Target, a type II toxin-antitoxin system RelE/ParE family toxin from Bacteroidota: MAYKVVITDSAERELKRLPAKMQDRIFEKIENLAEEPKPPGHKKLKNYTLRGIDADDYFRIRVGDYRVIYSIENEQITIFILKIAHRKDVY

Starting nanobody, numbered sequentially along the chain: QVQLVESGGGLVQPGGSLRLSCAASVFIFRFYSMNWVRQPPGKGLEWVSDINQRGTSTTYADSVEGRFTIIRDNDKKMVYLQMTSLKTEDTAVYYCARGYAFSPEPGSRWGLEYEGQGTQVTVSS

Backbone model:
């Protein structure tokens, strides 16, 4: 079952600041989450929170030096892309 | 956040043609499907058409199929609606709307994230 993928306004702004080639690489990985929400190389984050977001669990994938933080909302069959940041800025 | 500015509406006679334009900004245009929706006088929003991210797949409401053509230009960040064989029932305010980055159900995304003023199309004798 394919998931709907929603990129939040915050994640969109972060993505827009990246070079177009990196934008396209990240977008491809985000699209693949629709078919495989927990792909090889994903990680469930422990004790992670984002301000203003009420998700049960947070997941992370890597795209080069960048990290994509997302949640999987099974009742809505939706993946929310919550943050896109350089690995130095995810901590 | 999105910014969408519609234009190209006007008064035409039945059987006439118009081309609507939608200028997009603020978001990464090529990542999203795009839609046209319309609001006839005194009625709710009605989905009209969508076009996928690359412009290779289009769908239309039954009431406009064969008469309207949706087109996008990713370089200029524009969406168009070429309308022909216009009828009085096509009278409405037309809005363009950003779809999801991905959805398994095309056409079900109308009414998501439209923020423009719309453009008035009036078809009258």

All structures and outcomes here are computed predictions, with no experimental confirmation.

## Mutant 1: p.Tyr100Thr

With p.Tyr100Thr, the modelled complex seems about as tightly bound as the starting design, which is retained. Tyrosine and threonine both rest against target Lys4, suggesting that this contact does not need an aromatic ring.

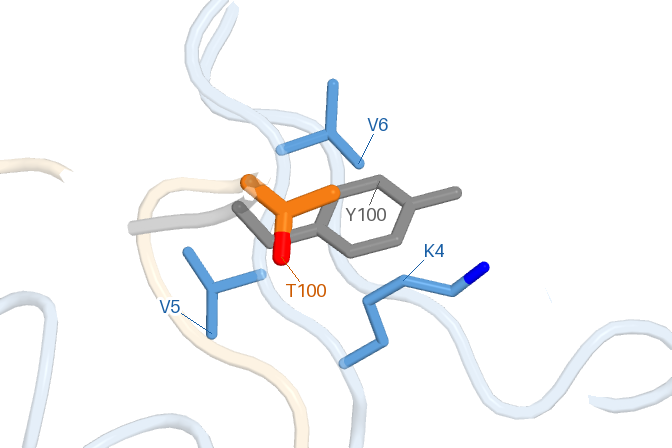
p.Tyr100Thr with target Lys4, Val5 and Val6; close-ups show the old side chain in gray, the new in orange and target residues in blue. In every panel, a dashed line is a polar contact in that particular model; a bond that most other predictions lack is treated as absent in the text.

## Mutant 2: p.Pro104Glu

Following p.Pro104Glu, the target is predicted to be bound worse than by the starting design. The proline grazes target Ala2, Tyr3 and Lys4, and the mutant cannot be placed reliably. Proline's rigidity may help shape this binder loop.

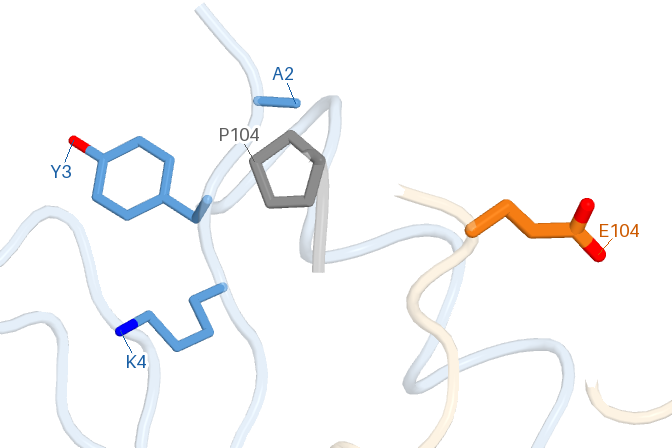
p.Pro104Glu laid onto the earlier design's pose, with target Ala2, Tyr3 and Lys4.

## Mutant 3: p.Phe31Leu

Predicted affinity for p.Phe31Leu is compromised. The phenylalanine lies against Leu15, Gln23 and Phe27 on the target's helices. Leucine leaves the binding pose uncertain; although hydrophobic, it may cover this patch less fully.

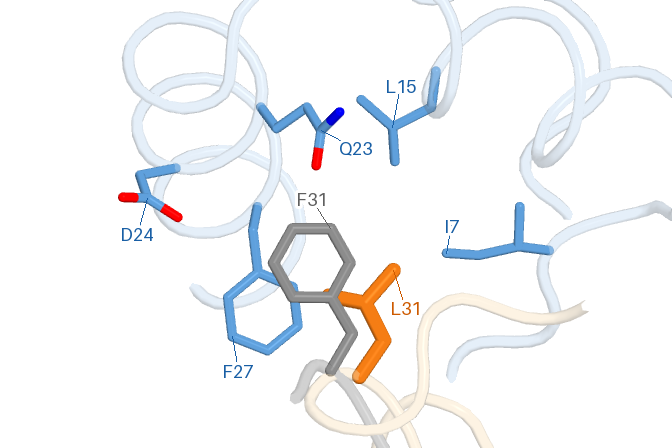
p.Phe31Leu with target Ile7, Leu15, Gln23, Asp24 and Phe27.

## Mutant 4: p.Arg98Glu

By the model's reckoning, p.Arg98Glu is a far weaker binder than the best design so far. The arginine only brushes target Glu12, and no dependable pose emerges for the mutant. Reversing the charge beside an acidic residue probably introduces repulsion.

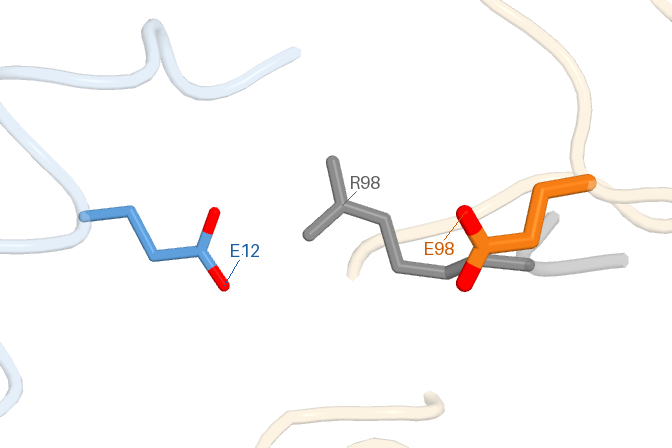
p.Arg98Glu with target Glu12.

## Mutant 5: p.Arg30Gln

With p.Arg30Gln, the binder is expected to hold the target less firmly. The arginine hydrogen-bonds to target Gln23 and forms a salt bridge with target Asp24. The mutant's placement is uncertain, but neutral glutamine cannot supply that charge pairing, which may explain the loss.

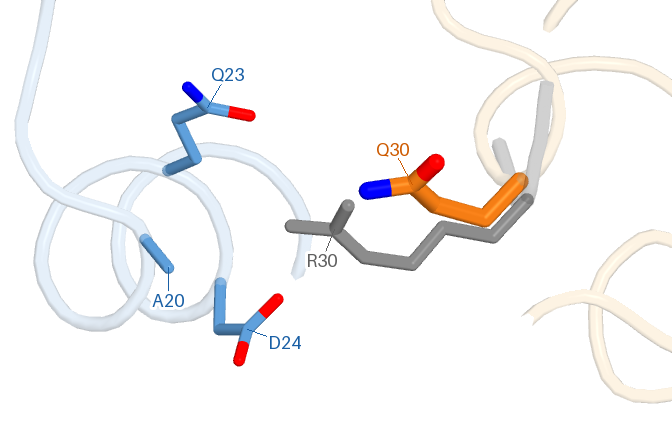
p.Arg30Gln with target Ala20, Gln23 and Asp24.

## Mutant 6: p.Phe31Thr

The change p.Phe31Thr brings a large decline in predicted binding. It removes the ring that meets target Leu15, Gln23 and Phe27, and leaves no trustworthy pose. Threonine is probably too short and polar for this largely hydrophobic patch.

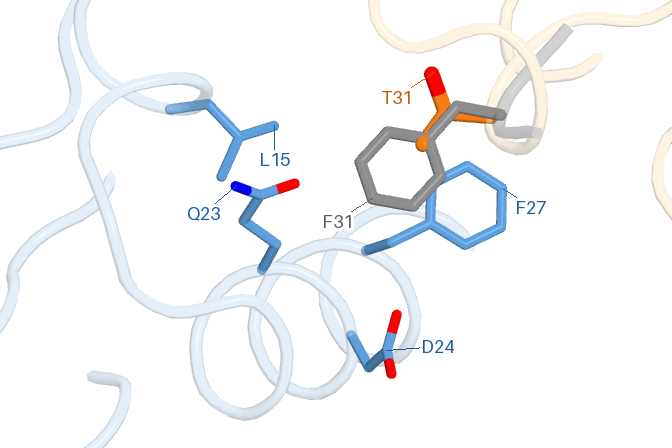
p.Phe31Thr with target Leu15, Gln23, Asp24 and Phe27.

## Mutant 7: p.Phe31Ser

With p.Phe31Ser, the modelled complex seems much more loosely bound. The pose is again unresolved, and serine offers even less nonpolar surface than threonine to target Leu15 and Phe27. The starting design remains the best design so far.

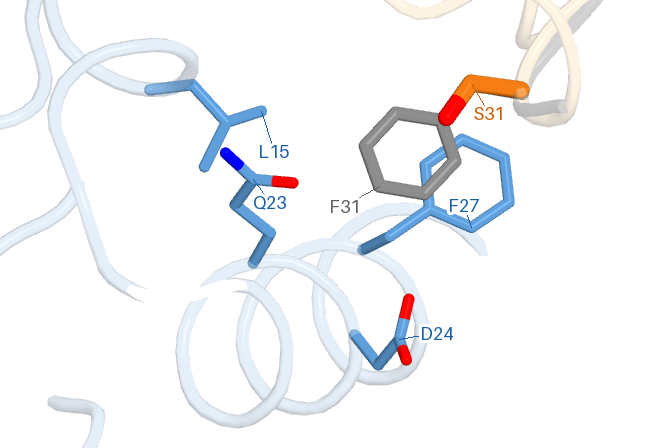
p.Phe31Ser laid onto the earlier design's pose, with target Leu15, Gln23, Asp24 and Phe27.

## Mutant 8: p.Tyr100Phe

Following p.Tyr100Phe, the target is predicted to be bound about as well as before, and the change is not kept. Phenylalanine preserves the contact with target Lys4, so tyrosine's hydroxyl appears dispensable.

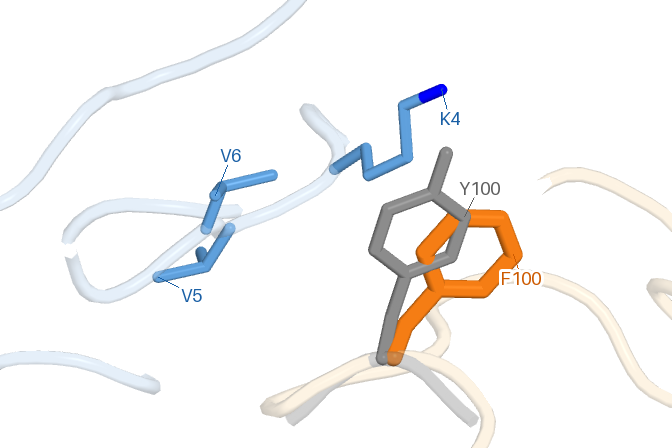
p.Tyr100Phe with target Lys4, Val5 and Val6.

## Mutant 9: p.Trp110Glu

Predicted affinity for p.Trp110Glu is improved, and the change is carried forward. Tryptophan has no consistent target contact, whereas glutamate just reaches the positively charged target Lys4. Binder Ala101 also gains packing and a backbone-to-backbone hydrogen bond with target Val5. Charge attraction may help seat the loop along this target strand.

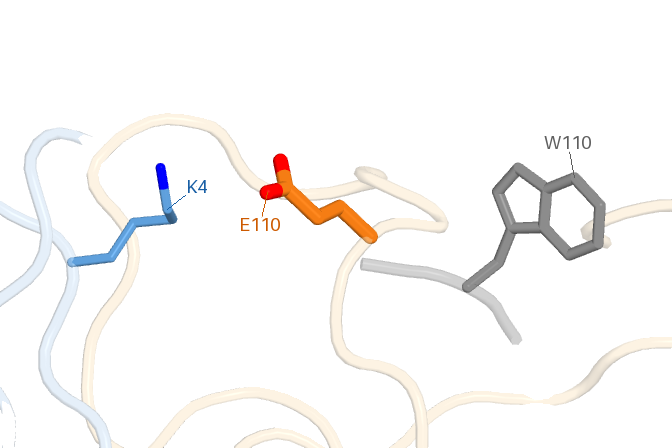
p.Trp110Glu with target Lys4, the old binder laid onto the new pose.

## Mutant 10: p.Pro104Tyr

By the model's reckoning, p.Pro104Tyr binds about as well as the best design so far, and it is not kept. Proline now sits against target Ala2 and Lys4, while tyrosine finds no lasting partner. Binder Tyr100 and Ala101 lose contact with target Val6 and Val5, respectively. New packing may compensate: binder Ile28 meets target Glu12, and binder Phe102 meets target Ile7 and Phe27.

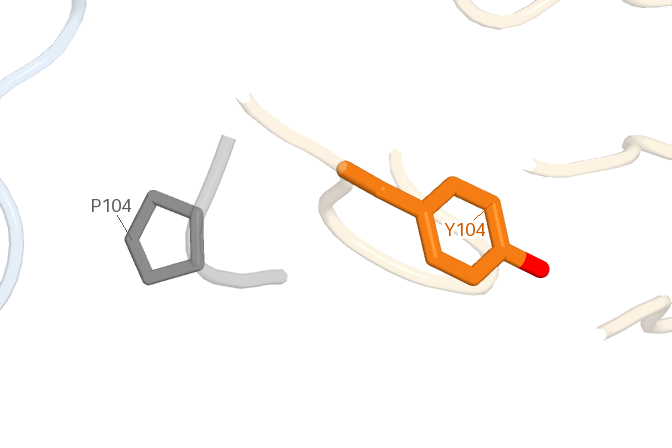
p.Pro104Tyr, the old binder laid onto the new pose, with no target residue near enough to draw.

## Mutant 11: p.Phe31Val

With p.Phe31Val, the binder is expected to hold the target less firmly. Valine keeps contact with target Phe27 but loses target Leu15 and Gln23, apparently lacking the ring's reach. Binder Phe102 also loses its backbone hydrogen bond to target Val5 and its contact with target Ala34. Extra packing by binder Ile28 and Arg30 seems insufficient to make up for this.

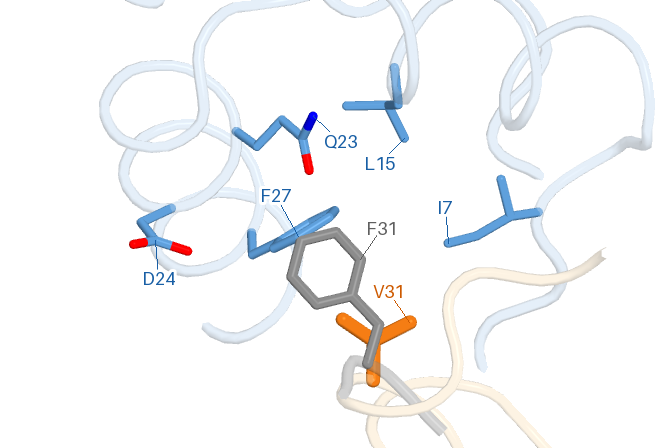
p.Phe31Val with target Ile7, Leu15, Gln23, Asp24 and Phe27.

## Mutant 12: p.Arg109Leu

The change p.Arg109Leu brings an improvement in predicted binding and is kept alongside p.Trp110Glu. Neither side chain touches the target consistently, so the effect is probably indirect. Salt bridges appear from binder Arg54 to target Glu31 and from binder Arg98 to target Glu12, though the contacts do not show why.

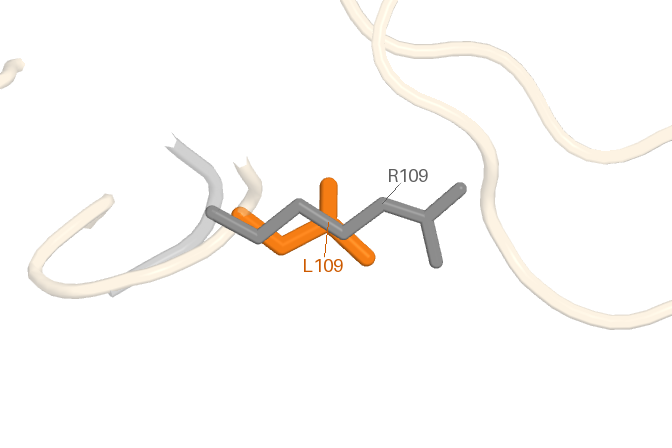
p.Arg109Leu, with no target residue near enough to draw.

## Mutant 13: p.Phe27Arg

With p.Phe27Arg, the modelled complex seems far more loosely bound. The binder's own Phe27 only skims target Glu12, and the mutant has no reliable pose. So slight a contact does not explain the drop; the ring may instead support the binder loop carrying Ile28, Arg30 and Phe31.

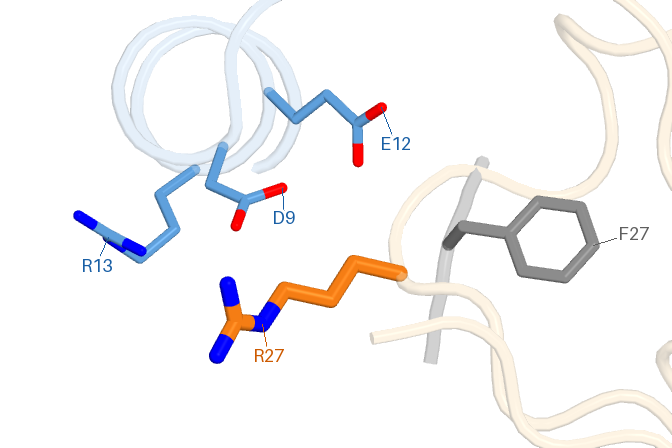
p.Phe27Arg with target Asp9, Glu12 and Arg13.

## Mutant 14: p.Phe27Lys

Following p.Phe27Lys, the target is predicted to be bound far worse than by the best design so far. Lysine also leaves the pose in doubt. Despite the nearby target Glu12, a positive charge appears to be no substitute for the ring.

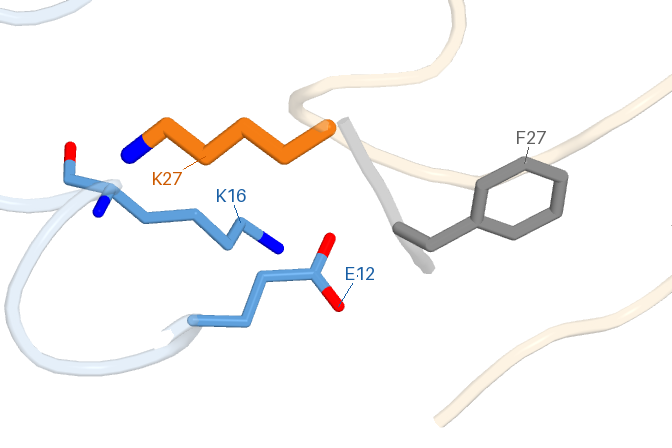
p.Phe27Lys laid onto the earlier design's pose, with target Glu12 and Lys16.

## Mutant 15: p.Gln53Asn

Predicted affinity for p.Gln53Asn is greatly improved, and the change is carried forward. Glutamine makes only glancing contact with target Phe27, while asparagine hydrogen-bonds to target Glu31. Being one methylene shorter may position the amide better. Binder Ala101 also gains contact with target Phe27, although binder Glu113 now lies near the like-charged target Asp9.

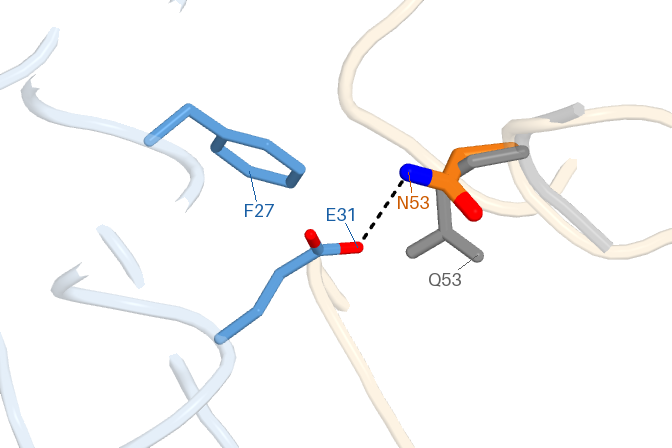
p.Gln53Asn with target Phe27 and Glu31.

## Mutant 16: p.Ala101Leu

By the model's reckoning, p.Ala101Leu is a much weaker binder than the best design so far. Alanine nestles against target Val5, Ile7 and Phe27, with a backbone hydrogen bond to that valine. Leucine loses this bond and the target Phe27 contact. The hydrogen bonds from binder Asn53 to target Glu31 and from binder Phe102 to target Val5 also go, and Phe102 shifts from target Ala34 to target Phe27, Ile30 and Glu31. The added bulk probably pushes the loop out of place.

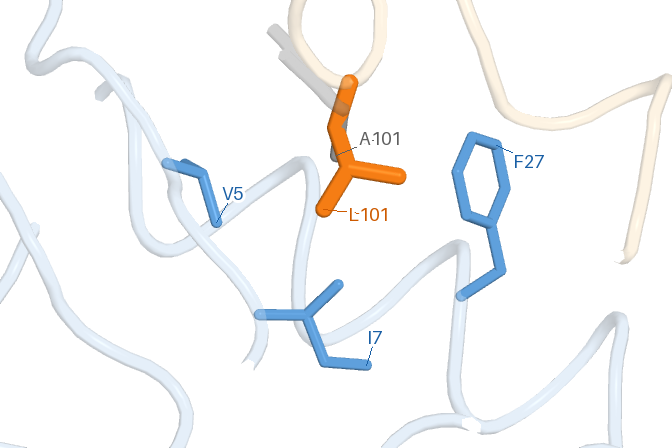
p.Ala101Leu with target Val5, Ile7 and Phe27.

## Mutant 17: p.Glu110Trp

With p.Glu110Trp, the binder is expected to hold the target less firmly, so glutamate stays. It now forms a salt bridge with target Lys4, whereas the restored tryptophan makes no stable contact. This reversal supports a role for the charge pair.

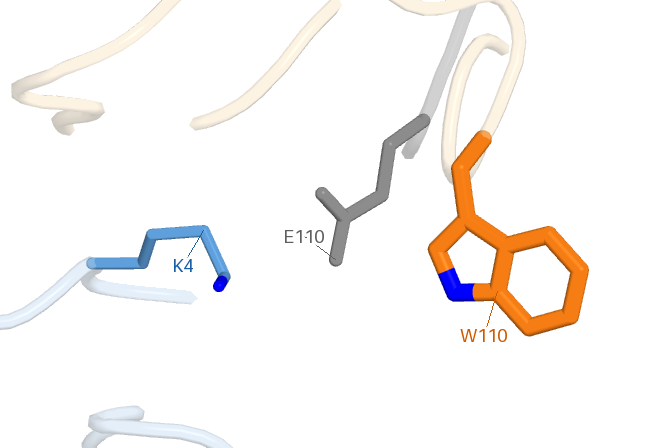
p.Glu110Trp with target Lys4.

## Mutant 18: p.Pro104Tyr

The change p.Pro104Tyr, now made with binder Leu109 and Asn53 present, brings a large decline in predicted binding. Tyrosine again gives up proline's contacts with target Ala2 and Lys4. This time binder Asn53 and Phe102 lose their hydrogen bonds to target Glu31 and Val5, and binder Ala101 leaves target Phe27. A change tolerated in mutant 10 is costly here, perhaps because the newer contacts depend on the loop's shape.

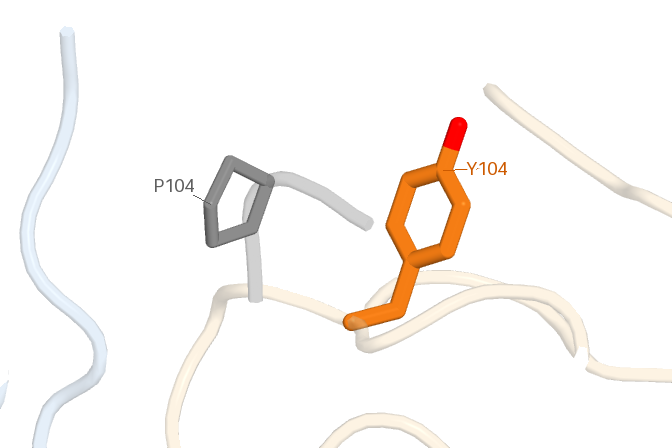
p.Pro104Tyr, the old binder laid onto the new pose, with no target residue close enough to show.

## Mutant 19: p.Phe102Gln

With p.Phe102Gln, the modelled complex seems more loosely bound. Both residues hydrogen-bond through the backbone to target Val5 and lie against target Val5 and Ala34, so the contacts do not explain the loss. A polar amide may suit these nonpolar partners less well.

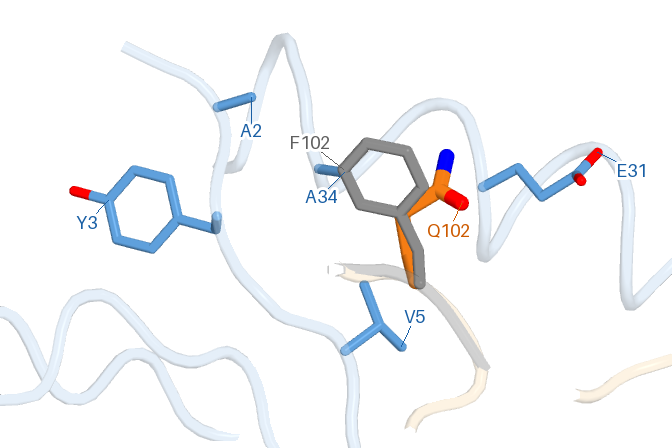
p.Phe102Gln with target Ala2, Tyr3, Val5, Glu31 and Ala34.

## The resulting design

The best design overall is mutant 15, p.Gln53Asn + p.Arg109Leu + p.Trp110Glu, predicted to bind far better than the start and with a confidently modelled interface.

Its sequence: QVQLVESGGGLVQPGGSLRLSCAASVFIFRFYSMNWVRQPPGKGLEWVSDINNRGTSTTYADSVEGRFTIIRDNDKKMVYLQMTSLKTEDTAVYYCARGYAFSPEPGSLEGLEYEGQGTQVTVSS

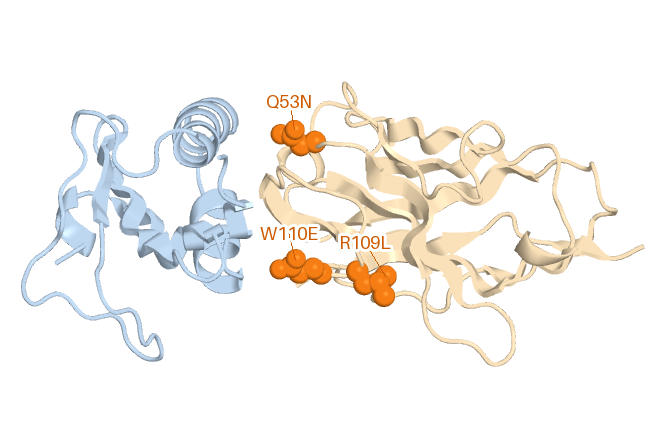
The whole final complex, with the target pale blue, the binder pale orange and side chains that differ from the start as orange spheres.

## What this target wants

On the target's helices, the predictions favor phenylalanine at binder position 31, covering target Leu15, Gln23 and Phe27. The surrounding acidic residues suit positive charges and hydrogen-bond donors: binder Arg30 for target Asp24, binder Asn53 and Arg54 for target Glu31, and binder Arg98 for target Asp9 in the final pose. Binder Gln1, Val26, Ile28 and Tyr32 add hydrogen bonds but, like Arg54, are not varied here.

Along the target's strand, the predictions favor a small Ala101 and a hydrophobic Phe102 in the binder, both backbone-bonded to target Val5. They also favor binder Pro104, leucine over arginine at 109, and glutamate at 110 facing target Lys4. Binder position 100 tolerates threonine or phenylalanine, at least in the starting design.

In the binder, the predictions argue against smaller or polar residues at 31, positive charges replacing the ring at 27, losing the charge at 30 or reversing it at 98, bulk at 101, a polar side chain at 102, and replacing the proline at 104.